Designing a minibinder against a Cytophagales toxin

A tryptophan on one of the target's helices is the most distinctive residue of this site. Leucines and isoleucines lie around it, glutamates flank them, and a short strand carrying a tyrosine runs along one edge. The target is a toxin from Cytophagales, possibly a single domain of it, and the binder is a 77-residue miniprotein that faces it with three strands and a loop.

Target sequence: MVLYQLSPAAEEDLIAIWLYLAENASEQVADNIIDELSDACQHLAQNPLTGRNRNELRKDLRSFPVSSYLIFYDIIALNHIVVRRVLHQRRDVNTILEG

Starting binder: MTLKELIEKAESLGFKVKLQPREGKVILGVGAFLRSKKGPFTMVFEAIEVNSQSLNAEVDEKEAEEFLEKLEEAVNQ

This is the structural model for those sequences.
């Protein structure tokens, strides 16, 4: 069984991303990016080693790029990941992950 | 209705809420993160403009009802 979970912080990240895109582009653009992120999360749950190892940020943390965003996730078990954050690539990743 | 009542109704439908201040206004953003046993994870989002972050602030009744109808349709697909 393939499973991914969103942490509370990742859920808030996704709401903020949708709002930003809906306000600054369109609801259609926002929905399309969310769909891409959702598809990527499903893919990562099936292939959890696909993302880059980010031990320099946090032990065993991995990241995967989608559009202008990075999905940060932990591997919990075979075919089970937890998405920790979804952050814009130009933002200070270290500060956001600590907070 | 009040902003508190609107938030409570959105939460009862399974939405997580976020208040975002903007220039001269506030946006109530909501998202539902619906899991399917077999299909892809479904994420549904909506937003409504409100006048204040105060939980006792009034939200226009017609706008609030239209917003809640959108949420109900989104989760009952």
């Amino acid at each position: 069984m393939v499973l991914y979970q969103l942490s509370p912080a990742a859920e808030e990240d996704l709401i903020a991303i949708w709002l930003y895109l809906a306000e600054n582009a369109s609801e259609q653009v926002a929905d399309n990016i969310i769909d891409e992120l959702s598809d990527a999360c499903q893919h990562l749950a099936q292939n959890p080693l696909t993302g880059r190892n980010r031990n320099e940020l946090r032990k065993d943390l991995r990241s995967f790029p989608v559009s202008s965003y990075l999905i940060f996730y932990d591997i919990i078990a075979l075919n089970h990941i937890v998405v920790r954050r979804v952050l814009h690539q130009r933002r200070d990743v270290n500060t956001i992950l600590e907070g | 209705m009040t902003l508190k009542e609107l938030i409570e109704k959105a939460e009862s439908l399974g939405f997580k809420v976020k208040l975002q201040p903007r220039e001269g206004k506030v946006i109530l953003g909501v998202g539902a993160f619906l899991r399917s046993k077999k299909g892809p994870f479904t994420m549904v989002f909506e937003a409504i403009e409100v006048n204040s972050q105060s939980l006792n602030a009034e939200v226009d009744e017609k706008e609030a009802e239209e917003f809640l109808e959108k949420l109900e349709e989104a989760v009952n697909q």

All structures and outcomes here are computed predictions, not measurements. Each trial makes substitutions in the current lead, the best design so far, and is compared with it.

Trial 1. The binder takes valine in place of Lys16 and arginine in place of Phe33. Lys16, on the first strand, forms salt bridges with target Glu11 and Glu12, hydrogen-bonds to the Pro8 backbone and rests against Ile15. Phe33, on the second strand, packs against target Leu6, Glu11, Leu14 and Ile15. Compared with the starting design, the pair produces much looser predicted binding and is dropped. No reliable bound arrangement emerges. Removing salt bridges and pushing a charge into a mostly nonpolar patch could each be responsible.

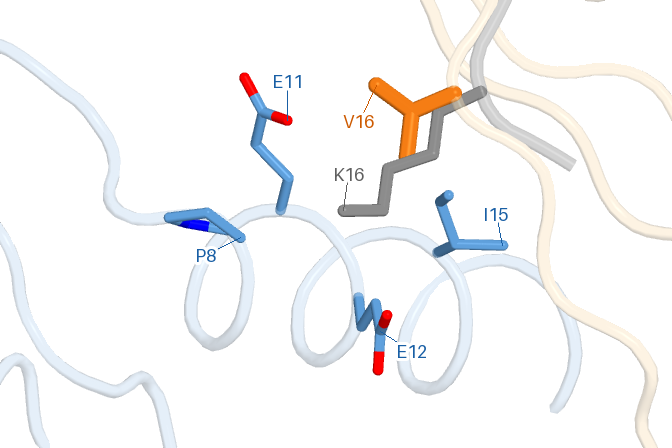
Valine in place of binder Lys16 near target Pro8, Glu11, Glu12 and Ile15, with the old side chain gray, the new one orange and target residues blue. Throughout, dashed lines are the polar contacts of just the one model drawn; some don't hold up in repeat predictions, and the text doesn't count them.

Trial 2. The binder takes asparagine in place of Val30, a second-strand residue that grazes target Ile15, and lysine in place of Arg35, a loop residue hydrogen-bonded to the backbone of target Tyr4. The predicted binding verdict is strongly unfavorable, and the starting design stays. The variant has no dependable placement on the target. Asparagine suits strands poorly, and lysine is shorter than arginine with fewer hydrogen-bond donors, but their effects cannot be separated.

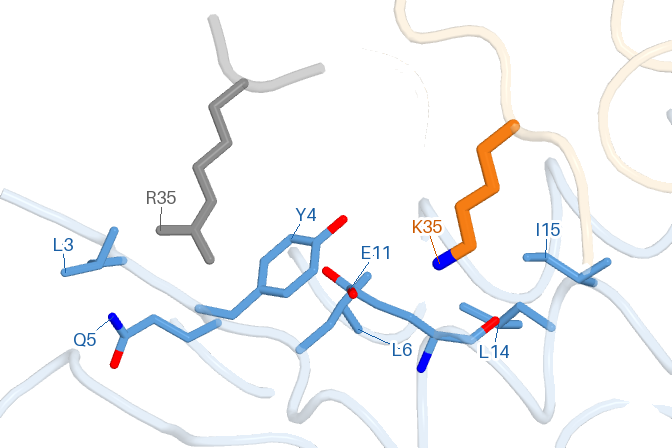
Lysine in place of binder Arg35, overlaid on the earlier design's pose, near target Leu3, Tyr4, Gln5 and Leu6.

Trial 3. The binder takes leucine in place of Gln20, which lies on the first strand against target Leu19. This variant is expected to bind more strongly, and it becomes the current lead. Leu20 keeps the Leu19 contact, probably offering a better nonpolar partner than glutamine does. Elsewhere, binder Ala47 meets target Trp18, while binder Arg22 stops packing on target Glu23 and binder Phe41 loses a backbone hydrogen bond to target Ser38.

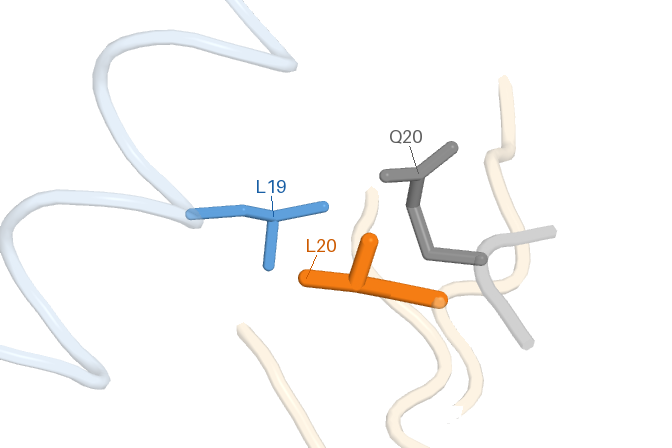
Leucine in place of binder Gln20, beside target Leu19.

Trial 4. The binder takes serine in place of Leu20, the partner of target Leu19, and isoleucine in place of Phe33, whose ring meets target Leu6, Glu11, Leu14 and Ile15. Together they produce far looser modelled binding, so the lead is unchanged. The complex cannot be predicted with confidence. Both new side chains are smaller, which suggests that too little nonpolar surface remains.

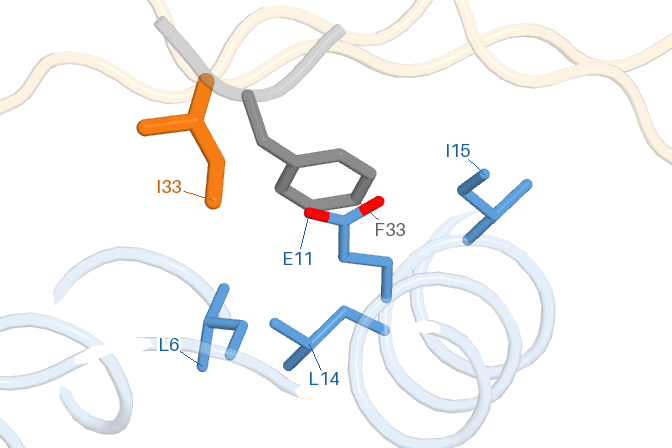
Isoleucine in place of binder Phe33, with target Leu6, Glu11, Leu14 and Ile15.

Trial 5. The binder takes isoleucine in place of Gly29, a second-strand residue just brushing target Leu19, and tyrosine in place of Arg35, which bonds to the target Tyr4 backbone. For this pair, the computed binding verdict is very unfavorable, and neither is kept. No trustworthy docking appears. A glycine close to the target may leave no room for a branched side chain, though the loss of arginine could also matter.

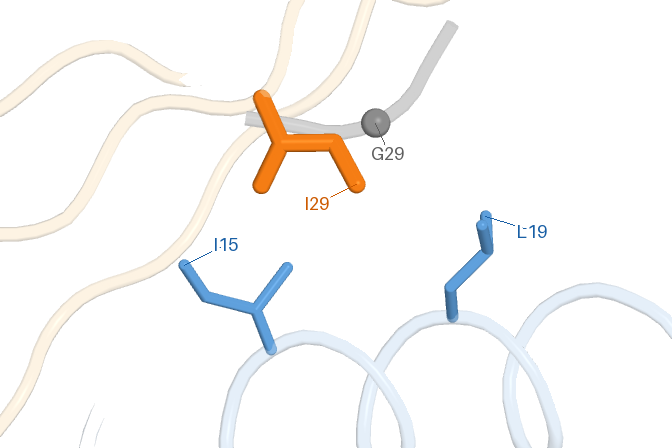
Isoleucine in place of binder Gly29, near target Ile15 and Leu19.

Trial 6. The binder takes valine in place of Phe45, a third-strand residue nestled among target Leu14, Ile15, Trp18 and Ile34. The variant is predicted to bind much more weakly than the current lead and is discarded. This single substitution is enough to leave the bound arrangement uncertain. Valine is nonpolar and suits a strand, so the likely problem is size: it cannot fill the space the ring occupies.

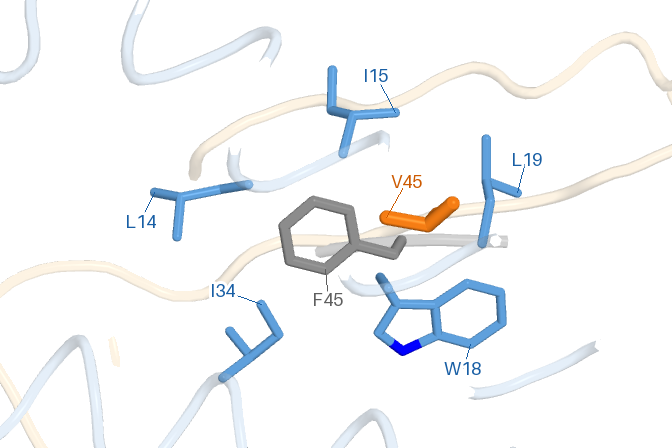
Valine in place of binder Phe45, among target Leu14, Ile15, Trp18, Leu19 and Ile34.

Trial 7. The binder takes leucine in place of Phe41, a loop residue lying against target Tyr4 and Leu6. The substitution produces tighter predicted binding and joins the current lead. Leu41 keeps both partners, while binder Lys16 packs on target Ile15 and binder Lys18 gains a salt bridge with target Glu12. A less bulky residue at this edge may let the rest of the binder settle more closely.

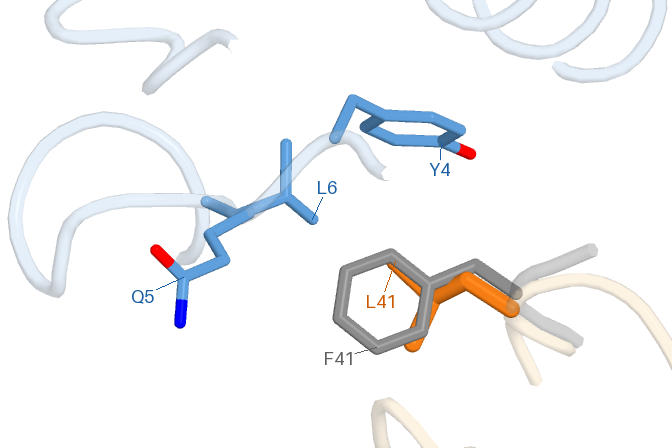
Leucine in place of binder Phe41, beside target Tyr4, Gln5 and Leu6.

Trial 8. The binder takes valine in place of Glu46, a third-strand residue that only skims target Trp18. Here the modelled binding verdict is strongly unfavorable, and the lead stands. Val46 skims Trp18 just as lightly. Binder Lys18 gains contact with target Leu19, and binder Lys25 loses a salt bridge with target Glu23. These small shifts do not explain so large a drop.

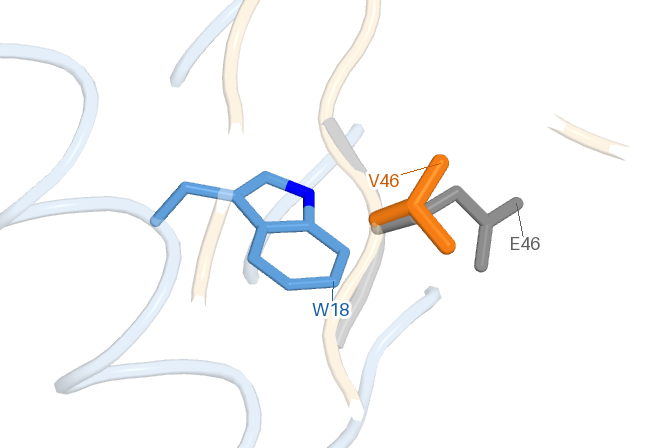
Valine in place of binder Glu46, near target Trp18.

Trial 9. The binder takes tryptophan in place of Phe33, histidine in place of Arg35 and valine in place of Leu41. Phe33 covers target Leu6, Glu11, Leu14 and Ile15; Arg35 packs on target Leu3 and bonds to the Tyr4 backbone; Leu41 touches target Tyr4 and Leu6. The variant is expected to bind far more weakly and is set aside. Trp33 keeps the old partners, but His35 makes no lasting contact. Val41 gives up Leu6 while gaining a backbone hydrogen bond to target Ser38, and binder Lys25 loses its salt bridge. A loosened hold on the target's strand is plausible, as is crowding by the larger ring.

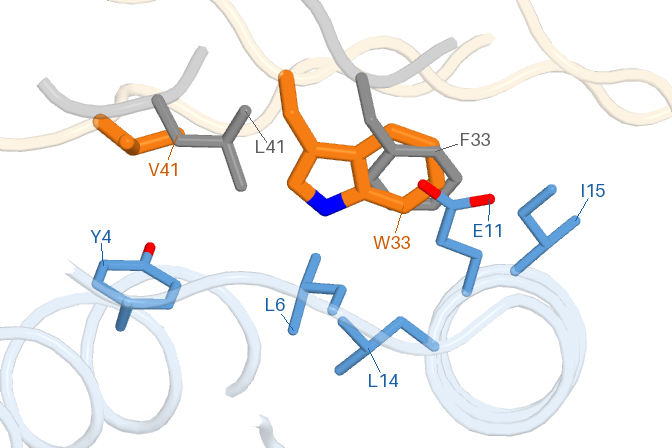
Tryptophan in place of binder Phe33 and valine in place of Leu41, with target Tyr4, Leu6, Glu11, Leu14 and Ile15.

Trial 10. The binder takes tryptophan in place of Arg35, which reaches target Leu3 and the Tyr4 backbone. Against the current lead, this produces looser computed binding and is not retained. Trp35 makes only glancing contact with Tyr4, and the binder's Lys25 salt bridge is lost. A rigid ring probably cannot match the way arginine lays its long stem on Leu3 while presenting a polar tip to the backbone.

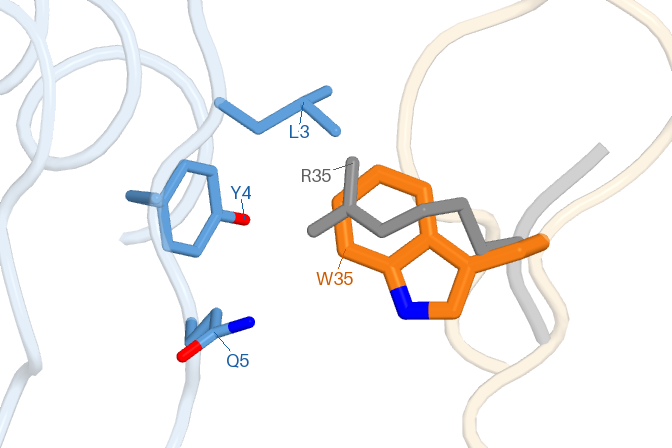
Tryptophan in place of binder Arg35, near target Leu3, Tyr4 and Gln5.

Trial 11. The binder takes threonine in place of Leu41, the loop residue against target Tyr4 and Leu6. The predicted binding verdict is neutral, so leucine stays. Thr41 touches Tyr4 alone, and binder Arg35 loses its hydrogen bond to that residue's backbone. The position seems tolerant of a smaller, more polar side chain, and the hydrogen bond by itself may not account for arginine's value.

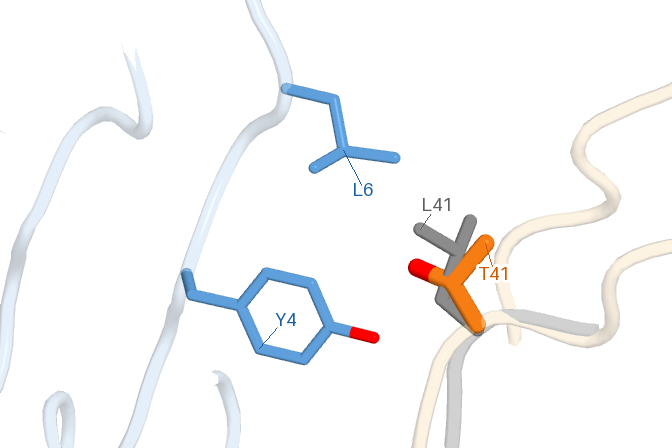
Threonine in place of binder Leu41, beside target Tyr4 and Leu6.

Trial 12. The binder takes aspartate in place of Glu46, at the fringe of target Trp18. This variant is expected to bind on par with the current lead, which remains. Asp46 sits near the like charge of target Glu27, and binder Lys25 again loses its salt bridge with target Glu23. Neither appears costly, so losing that bridge is a poor explanation for the earlier drops.

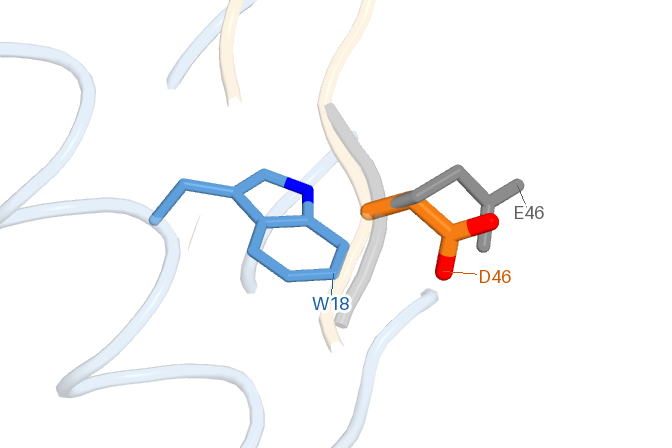
Aspartate in place of binder Glu46, near target Trp18.

Trial 13. The binder takes phenylalanine in place of Lys16, lysine in place of Arg22 and glutamate in place of Arg35. Lys16 pairs with target Glu11 and packs on Ile15; Arg22, on the first strand, grazes target Glu23 and Asn24; Arg35 holds target Leu3 and Tyr4. The combination produces far looser predicted binding and is dropped. Phe16 keeps the packing without the salt bridge, Lys22 pairs with Glu23, and Glu35 has no steady partner. Binder Phe33 reaches target Tyr4, but binder Lys18, Leu20 and Lys25 lose contacts with target Ala16, Leu19 and Glu23, respectively. Removing positive charge opposite an acidic surface may contribute.

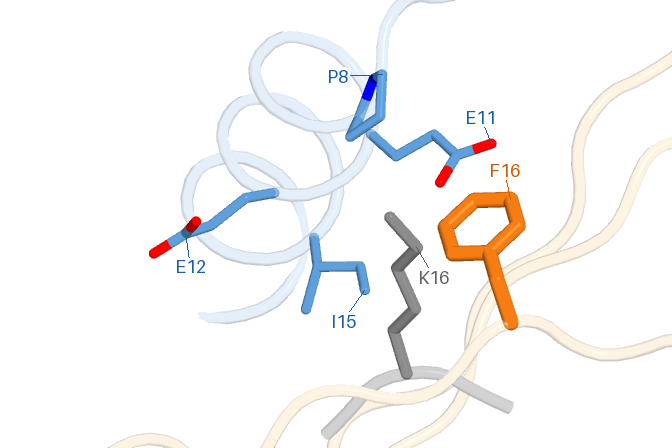
Phenylalanine in place of binder Lys16, with target Pro8, Glu11, Glu12 and Ile15.

Trial 14. The binder takes glycine in place of Leu20, leucine in place of Ile27 and lysine in place of Gly31. Leu20 packs on target Leu19, while on the second strand Ile27 rests on target Glu23 and Gly31 brushes target Ile15. The computed binding verdict is heavily unfavorable, and the lead is unchanged. No credible complex is obtained. Glycine removes the side chain covering Leu19, and lysine may crowd Ile15, but no substitution can be singled out.

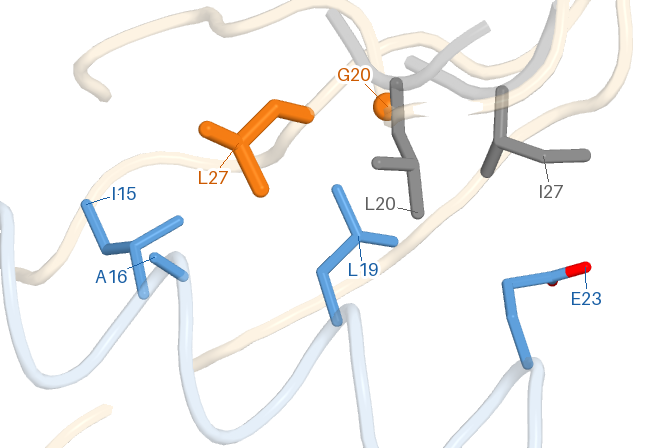
Leucine in place of binder Ile27 and glycine in place of Leu20, overlaid on the earlier design's pose, with target Ile15, Ala16, Leu19 and Glu23.

Trial 15. The binder takes arginine in place of Lys18 and tyrosine in place of Glu46. Lys18, on the first strand, pairs with target Glu12 and packs on Ile15 and Ala16; Glu46 skims target Trp18. The variant is predicted to bind more strongly and becomes the current lead. Arg18 gives up the salt bridge but extends its packing to target Leu19. Tyr46 stays at the fringe of Trp18, and binder Lys25 loses its bridge. Broader coverage of the helix or removal of a negative charge could help, although valine also removed that charge and fared much worse.

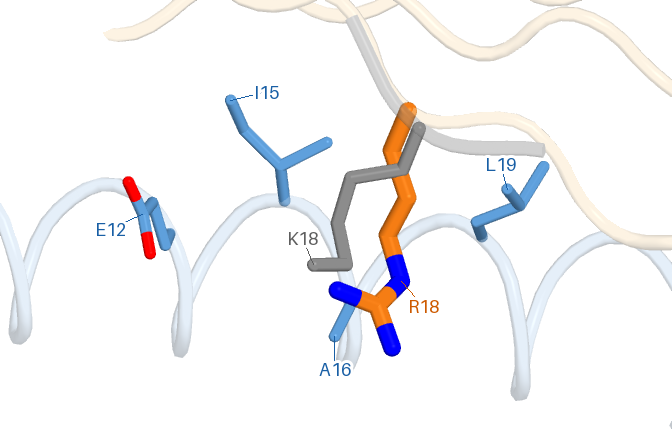
Arginine in place of binder Lys18, with target Glu12, Ile15, Ala16 and Leu19.

Trial 16. The binder takes methionine in place of Leu20, lysine in place of Arg22 and lysine in place of Ala47. Leu20 now packs on target Leu19 and Glu23, Arg22 pairs with Glu23, and Ala47, on the third strand, touches target Trp18. Together they produce tighter modelled binding, and all are carried forward. Met20 adds contact with target Tyr20, and Lys22 keeps the salt bridge. Lys47 stretches along target Trp18, Leu19 and Ala22 and forms salt bridges with Glu23 and Glu27, while binder Arg18 leaves target Ile15. Lysine's nonpolar stem and charged tip seem well matched to this surface, though the gain belongs to the substitutions as a group.

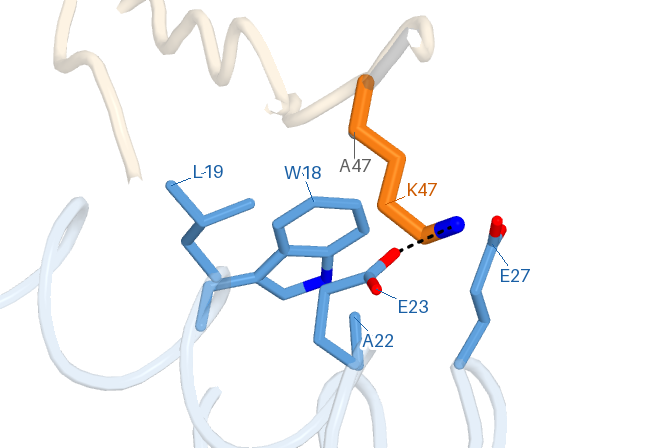
Lysine in place of binder Ala47, with target Trp18, Leu19, Ala22, Glu23 and Glu27.

The best design overall is this last lead, which differs from the start by Arg18, Met20, Lys22, Leu41, Tyr46 and Lys47. Its interface is modelled with confidence, and it is predicted to bind far better than the starting design.

Final binder: MTLKELIEKAESLGFKVRLMPKEGKVILGVGAFLRSKKGPLTMVFYKIEVNSQSLNAEVDEKEAEEFLEKLEEAVNQ

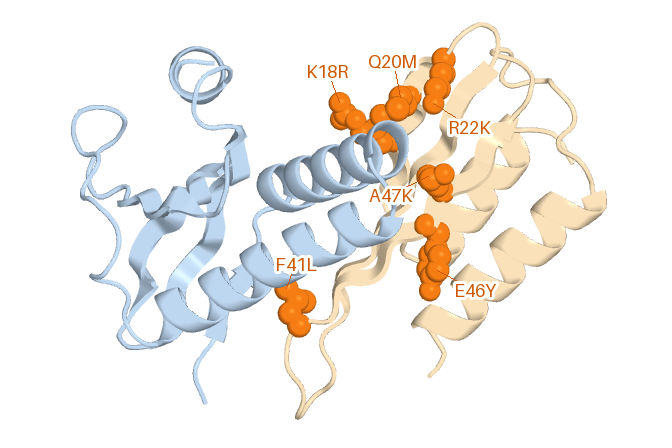
The whole final complex, with the target pale blue, the binder pale orange and side chains that differ from the start as orange spheres.

The predictions favor a binder with a well-filled nonpolar center and positive charge around it. Binder Phe45, against target Leu14, Ile15, Trp18 and Ile34, has the clearest support. Binder Phe33 and Met43 complete that center, although Phe33 is only changed alongside other residues and Met43 is never varied. Binder position 20 favors a nonpolar side chain over target Leu19. At the target's strand, the binder does best with arginine at 35 and with leucine or threonine at 41. Long, basic binder side chains suit the rim: Lys16 at target Glu11, Arg18 across Ala16 and Leu19, Lys22 at Glu23, and Lys47 running from Trp18 to Glu23 and Glu27.

The predictions argue against shrinking binder Phe45, against tryptophan at 35 and, for reasons the contacts leave unclear, against valine at 46. With less certainty, because these changes come only in combinations, they also discourage very small residues at binder position 20, removing the charge at 16, and bulky replacements for Gly29 and Gly31.